Reshaping a nanobody against the G domain of MnmE

The target is the G domain of the tRNA modification GTPase MnmE from Leptospira biflexa serovar Patoc: QSTVVLYGEPNTGKSSLMNLLIGKDRSIISDVPGTTRDYIAEELSLDGIPIRLVDTAGIRDTTDNIEQMGIERSKREADSANVKLFLIDTSLPFEKQSFLLKHKDRLFGSLIVANKIDSKHPSWHTESIHDIQEEFQLTISEISCKTKQGIPELLELLKSKLT

The starting binder is a nanobody: EVQLVESGGGVVQPGGSLRLSCAASGFTDTSRAPYWYRQAAGIERELIATILRRGNILYVDSVKGRFTISRDNSENTMYLQMNSLRAEDTGLYYCARPSEGNRRILYWGQGTLVTVSS

Co-folded model of the target and the binder:
């Protein structure tokens, strides 16, 4: 069984992407036991490949000890996953992608999923995507969960990483 | 041959300002993204700011709005203007640049100390 972790700031579309992936196969839905919240895993089959899909908690510093414990569990899950998907929200200004700096070392071997290309903020242009790709030496997949643009390509890329 | 030399650190009161400089030499590709890191006592080095190849800039949230990174195109010198300094900004500040062969490996300067105290 392979683990795919959806990782990124709140409201980047993690839940929407997870729902799209779940909608392709509804064989099993389960909650991952946790202390309080926000740690969701679903088990599904992606064209015959069994997958544990994990939606991590937001990656923010917090003074709430319960939320901090959830963040640390999410970081451990992301580090151990077979495939890590780092979602970024292109409808926000480019400077809002600052969480990439906090996780630079963790990004190795992961995929950047640039979501909401249907409503890109004016500060996003082809060069912005290229800058991120070049700097972090990562594969970037552009999608819109709303319009489903780029989803088939992301799925093919994901299957290739799992086999 | 590769050298990175930071300067401009010092002692400053909360709310004050400092400007750090990083002079780089010996790099074949001068268009590579430079980084500013900082390290408080007992904590791992933290990447806080960078200018990407095409001029896009990223800051961590804790310094956004207070720090400004910039670069002299003709001199291979990078700057970090630090305003509205706080006690938690105290630490050793490093500049760094990725190696050409493996961008996970960084060349580092010796660091310059910033102390914010009343």
């Amino acid at each position: 069984q392979s683990t795919v972790v959806l990782y990124g700031e709140p409201n980047t579309g993690k839940s929407s992407l997870m729902n799209l992936l779940i909608g392709k196969d509804r064989s099993i839905i389960s909650d991952v036991p946790g202390t309080t919240r926000d740690y969701i895993a679903e088990e599904l089959s992606l064209d015959g490949i069994p997958i544990r899909l994990v939606d991590t908690a937001g990656i923010r510093d917090t003074t709430d000890n319960i939320e901090q414990m959830g963040i640390e569990r999410s970081k451990r899950e992301a580090d151990s996953a077979n495939v890590k998907l780092f979602l970024i929200d292109t409808s926000l200004p480019f400077e809002k992608q600052s969480f990439l700096l906090k996780h630079k070392d963790r990004l190795f071997g992961s995929l950047i999923v640039a979501n909401k290309i249907d409503s890109k903020h004016p500060s996003w242009h082809t060069e912005s995507i290229h800058d991120i790709q070049e700097e972090f030496q990562l594969t970037i997949s552009e999608i819109s969960c709303k319009t489903k643009q780029g989803i088939p390509e992301l799925l093919e890329l994901l299957k290739s990483k799992l086999t | 041959e590769v050298q990175l030399v930071e300067s401009g650190g010092g002692v400053v009161q909360p709310g004050g300002s400092l400007r750090l400089s990083c002079a780089a030499s010996g790099f074949t590709d001068t268009s590579r993204a430079p980084y500013w890191y900082r390290q408080a006592a007992g904590i791992e080095r933290e990447l806080i700011a960078t200018i990407l190849r095409r001029g896009n800039i990223l800051y961590v949230d804790s310094v956004k709005g207070r720090f400004t990174i910039s670069r002299d195109n003709s001199e291979n010198t990078m700057y970090l203007q630090m305003n509205s300094l706080r006690a938690e900004d105290t630490g050793l500040y490093y500049c760094a640049r990725p190696s050409e062969g493996n961008r996970r490996i960084l060349y580092w300067g010796q660091g310059t100390l910033v102390t914010v105290s009343s």

The target site combines a hydrophobic patch (F94, L101, I132, F136) with an acidic helix face (E127, D131, E134, E135), with E95 and K104 close by. Residues are numbered sequentially along each chain, not by an antibody scheme. All structures here, and all gains, losses and neutral effects, are computed rather than measured. Each step modifies the best design so far and is compared with it.

Step 1 is L52K + R54A, in CDR2. L52 rests against target F94, D131 and E135, while R54 forms salt bridges with D131 and E134. Computed binding goes down sharply. No reliable pose emerges, so the cause is uncertain, though losing a hydrophobic side chain along with an arginine paired to the acidic helix is plausibly costly.

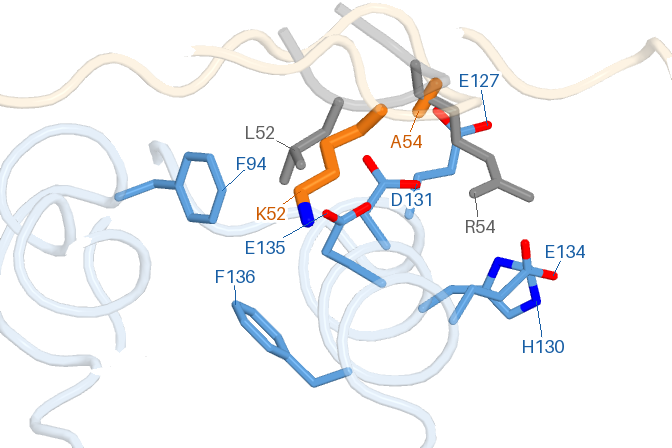
L52K + R54A near target F94, D131, E134 and E135, with old side chains gray, new ones orange and target residues blue. Throughout, dashed lines are the polar contacts of just the one model drawn; the description keeps to bonds found in a majority of the models.

Step 2 is Y35R + N56Y. Y35, in CDR1, touches target K104 and hydrogen bonds to E135; N56, in CDR2, touches target F94 and hydrogen bonds to D131. The pair is predicted to impair binding. R35 makes a salt bridge with E135 and Y56 reaches target H125, but these may not repay the loss of the D131 bond and of the salt bridges from binder R53 and R54 to target E134.

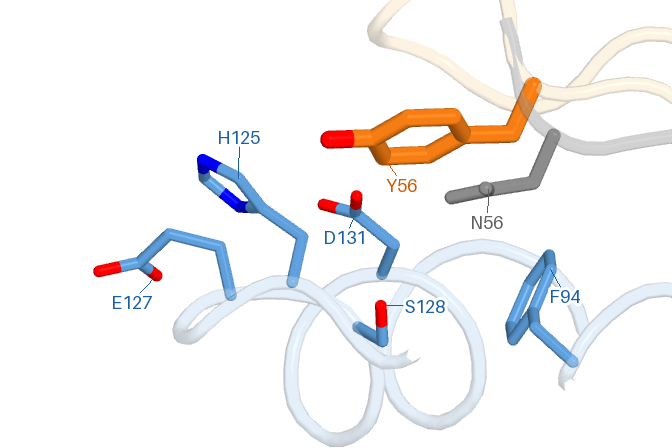
N56Y with target F94, H125 and D131.

Step 3, A33K + Y35A, replaces a CDR1 alanine that only grazes target E135 and the tyrosine that bonds to it. Predicted binding is greatly reduced. The complex cannot be modelled with confidence; lysine may be too bulky here, or the missing ring may leave a gap. The starting design stays.

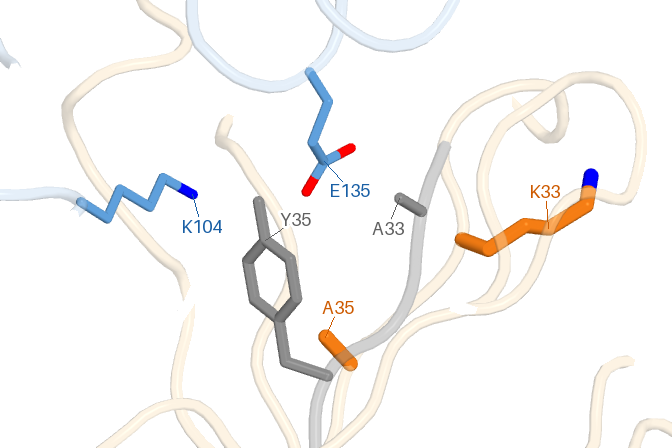
A33K + Y35A with target K104 and E135.

Step 4 is I57T, at a CDR2 position that scarcely reaches target F94 and E95. The modelled interface improves greatly, and T57 is carried forward. Threonine makes just as little contact, while binder A33 gains a backbone hydrogen bond to target E135 and R54 loses its bridge to E134. A polar side chain may suit this position better, but the contacts do not explain so large an effect.

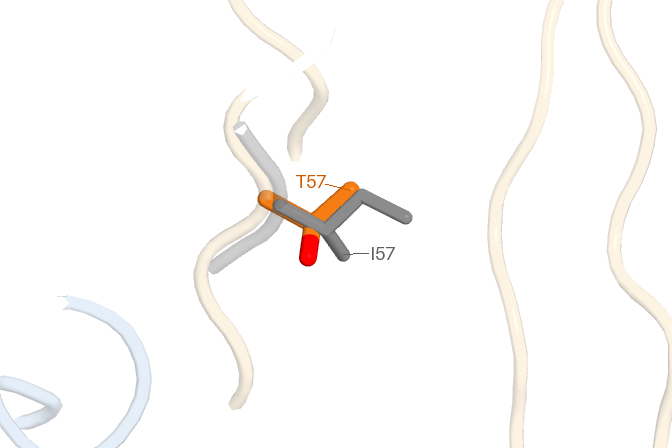
I57T, with no target residue near enough to draw.

Step 5 is L52F + L58I + R103K. L52 touches target F94, D131 and E135, and L58 lies on target F94, Q97 and L101. R103, in CDR3, meets target F108, Q137 and the E134 backbone. Computed binding goes up, and all three substitutions are kept. F52 now also reaches target I132 and F136, I58 keeps leucine's partners, and K103 retains only F108. The larger ring's reach into the hydrophobic patch is a possible reason, but no substitution is tested alone.

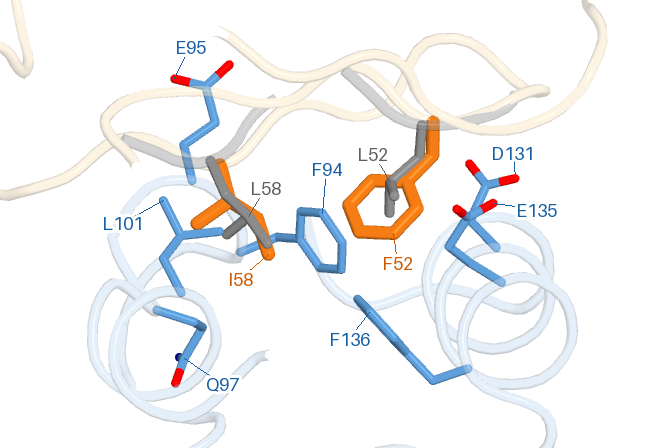
L52F + L58I with target F94, L101, D131 and F136.

Step 6 is N56S + T57I + R104E. N56 hydrogen bonds to target D131, T57 by now bonds to target E95, and binder R104 holds target F108. Predicted binding is essentially unchanged, so the step 5 design stays. S56 bonds to target S128 and D131, but I57 loses the E95 bond and E104 sits near the like charge of target E135. Gains and losses may cancel.

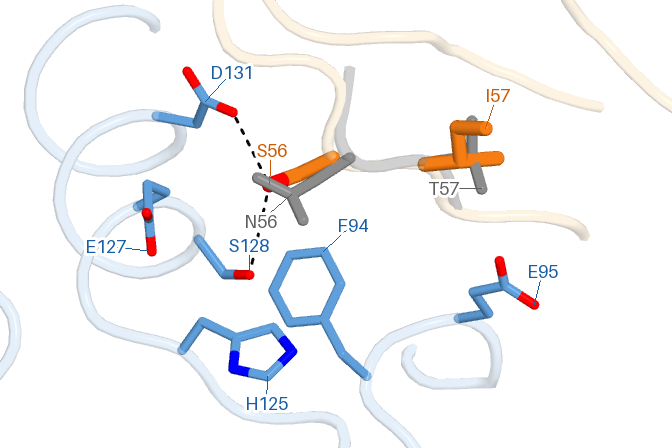
N56S + T57I with target F94, E95, S128 and D131.

Step 7, R53F, replaces a CDR2 arginine that forms a salt bridge with target E134. Computed binding holds level. The ring hardly meets the target, while binder R54 picks up a bridge to target E127, suggesting that the charge at 53 is dispensable.

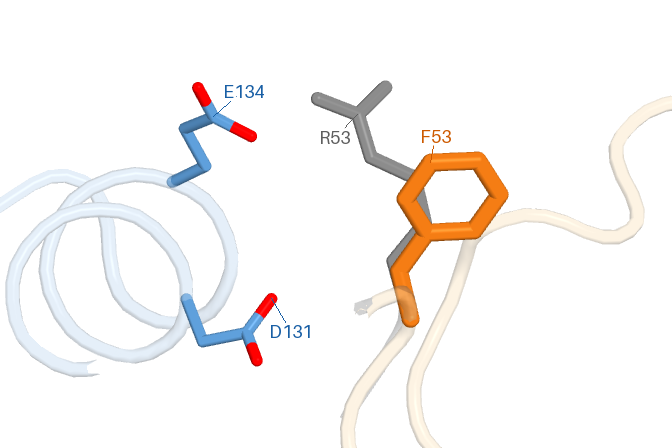
R53F with target D131 and E134.

Step 8 is G55A, where the CDR2 glycine just brushes target D131. Predicted binding stays about the same. Alanine is similarly peripheral, so there seems to be room for a methyl group but little for it to do.

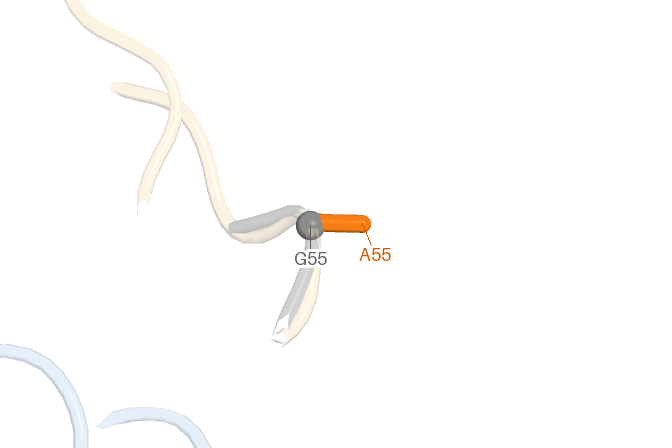
G55A, with no target residue close enough to show.

Step 9 is Y59R. The CDR2 tyrosine leans on target E95, and their backbones share a hydrogen bond. The modelled interface is neither better nor worse. R59 loses that bond and forms no salt bridge, a reminder that nearby opposite charges need not pair.

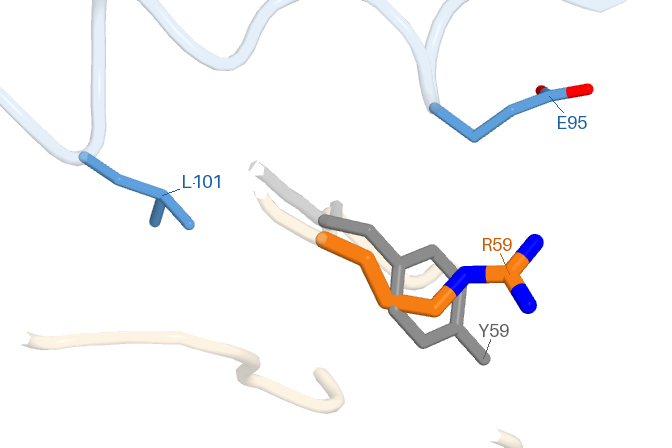
Y59R with target E95 and L101.

Step 10 is N56S + I58L. N56 contacts target F94, S128 and D131, and I58 sits on target F94, Q97 and L101. The combination is predicted to diminish binding. L58 touches more of the target, but S56 bonds to S128 and not D131, and binder T57 and Y59 lose their hydrogen bonds to target E95. The broader packing apparently fails to offset those polar losses.

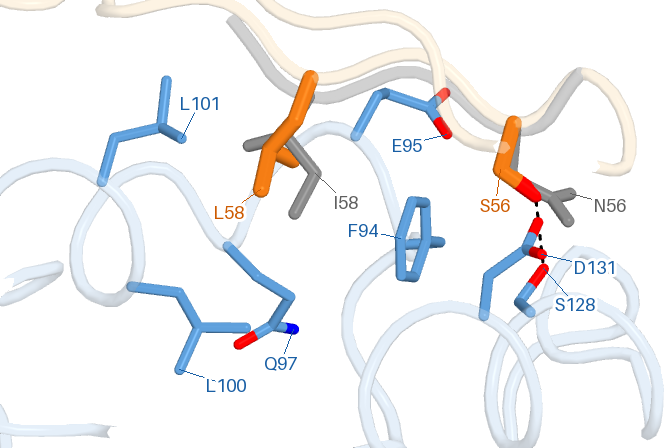
N56S + I58L with target F94, E95, L101, S128 and D131.

Step 11, Y59A, removes the ring lying against target E95. Computed binding barely moves. A59 makes only glancing contact and lacks the backbone bond, further evidence that this position contributes little.

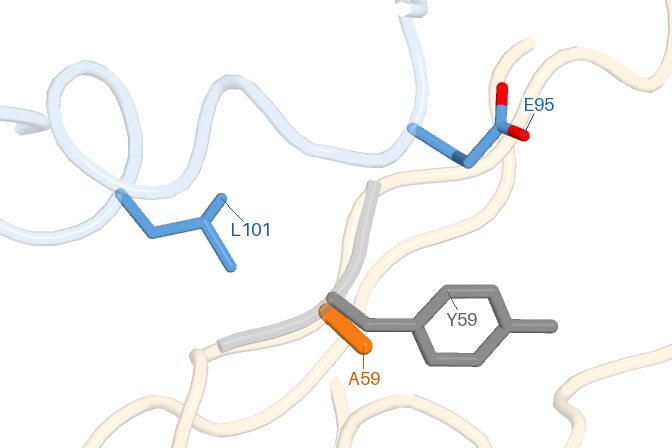
Y59A with target E95 and L101.

Step 12 is Y35E + I58Y. Y35 spans target K104 and E135, and I58 covers target F94, Q97 and L101. The modelled interface deteriorates badly. E35 forms a salt bridge with K104, but the nanobody shifts, Y58 keeps only L101, and binder L47 loses its contact with that leucine. Tyrosine may be too large at 58, and an acid at 35 may sit poorly beside the acidic helix.

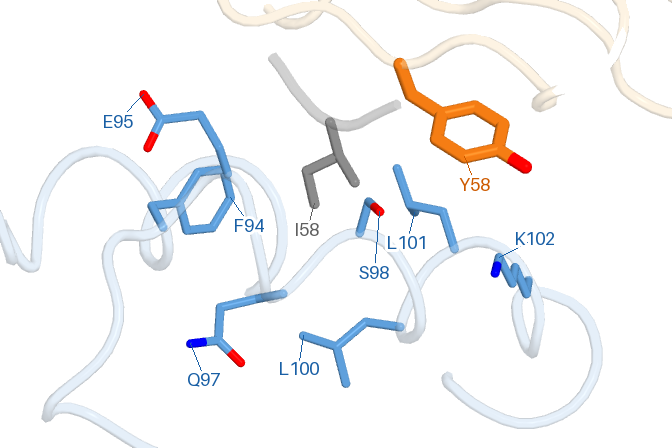
I58Y with target F94, Q97 and L101.

Step 13 is G55R + Y59K, changing the glycine near target D131 and the tyrosine on target E95. Predicted binding is about unchanged, leaving the step 5 design as the best design so far. R55 scarcely engages, while K59 keeps the backbone bond and adds a salt bridge to E95. Hydrogen bonds lost by binder Y35 and T57 may offset that gain.

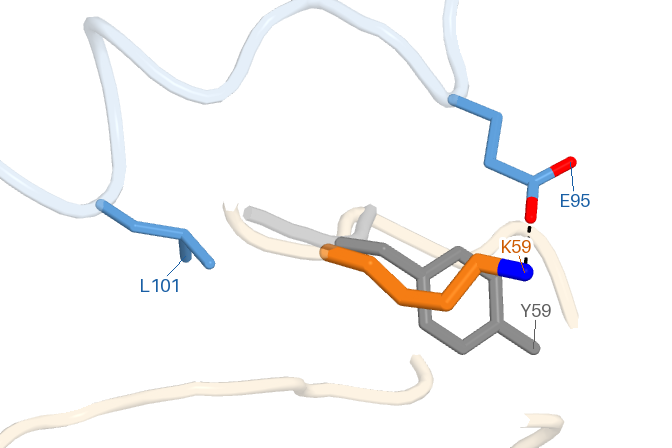
Y59K with target E95 and L101.

Step 14 is P34V + N56S. P34, in CDR1, has no stable target contact, and N56 touches target F94 and S128 while bonding to D131. The pair is predicted to boost binding slightly and is kept. V34 makes no stable contact either, but S56 hydrogen bonds to S128 and D131, with a backbone bond to D131 as well. The small hydroxyl may fit neatly there, though its neutral and unfavorable results in steps 6 and 10 suggest that the accompanying substitutions matter.

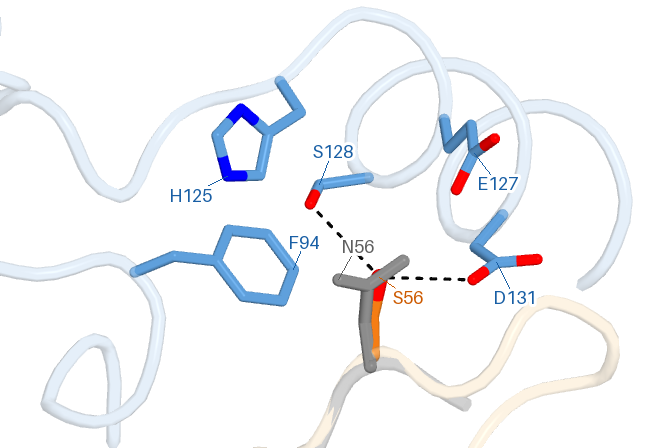
N56S with target F94, S128 and D131.

Step 15 is T57I + I58L + I105L. T57 bonds to target E95, I58 rests on target F94, Q97 and L101, and binder I105, in CDR3, has no lasting contact. Computed binding is much the same, and the substitutions are not kept. I57 gives up the E95 bond while L58 adds contact with that residue. New salt bridges from binder R53 and R54 to the acidic helix may compensate.

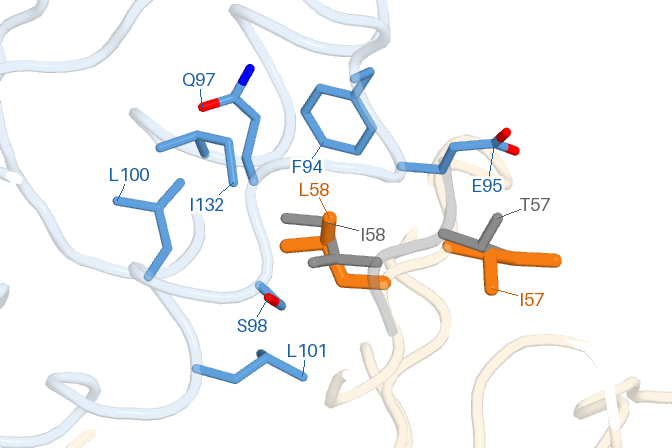
T57I + I58L with target F94, E95, Q97 and L101.

The best design overall comes from step 14. It carries P34V + L52F + N56S + I57T + L58I + R103K, and its predicted binding is greatly improved over the start, with a confidently modelled interface.

Its sequence is: EVQLVESGGGVVQPGGSLRLSCAASGFTDTSRAVYWYRQAAGIERELIATIFRRGSTIYVDSVKGRFTISRDNSENTMYLQMNSLRAEDTGLYYCARPSEGNKRILYWGQGTLVTVSS

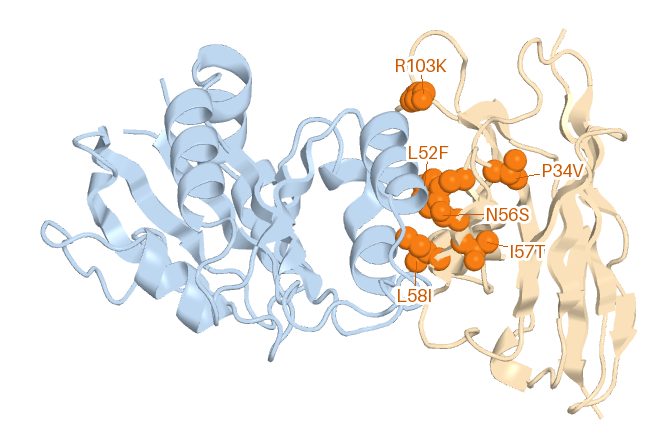
The final complex, with the target pale blue, the binder pale orange and side chains that differ from the start as orange spheres.

The predictions favor a binder centered on CDR2, with hydrophobic packing beside polar contacts to the acidic helix. That means phenylalanine at 52 against target I132 and F136, and an aliphatic residue such as isoleucine at 58 on target F94 and L101, backed by framework L47 and V60. For the polar contacts, they favor arginine at 54 facing target D131 and E134, serine or asparagine at 56 bonding to D131, and tyrosine at 35 between target K104 and E135. Most of these preferences rest on combined substitutions. Threonine at 57 gives a large predicted gain alone, although reversing it alongside other changes is neutral.

Binder positions 53, 55 and 59 tolerate the substitutions tried without benefiting. The changes to avoid are those found in the unfavorable combinations, chiefly replacing Y35 or R54, putting lysine at 33 or 52, and placing a bulky tyrosine at 56 or 58.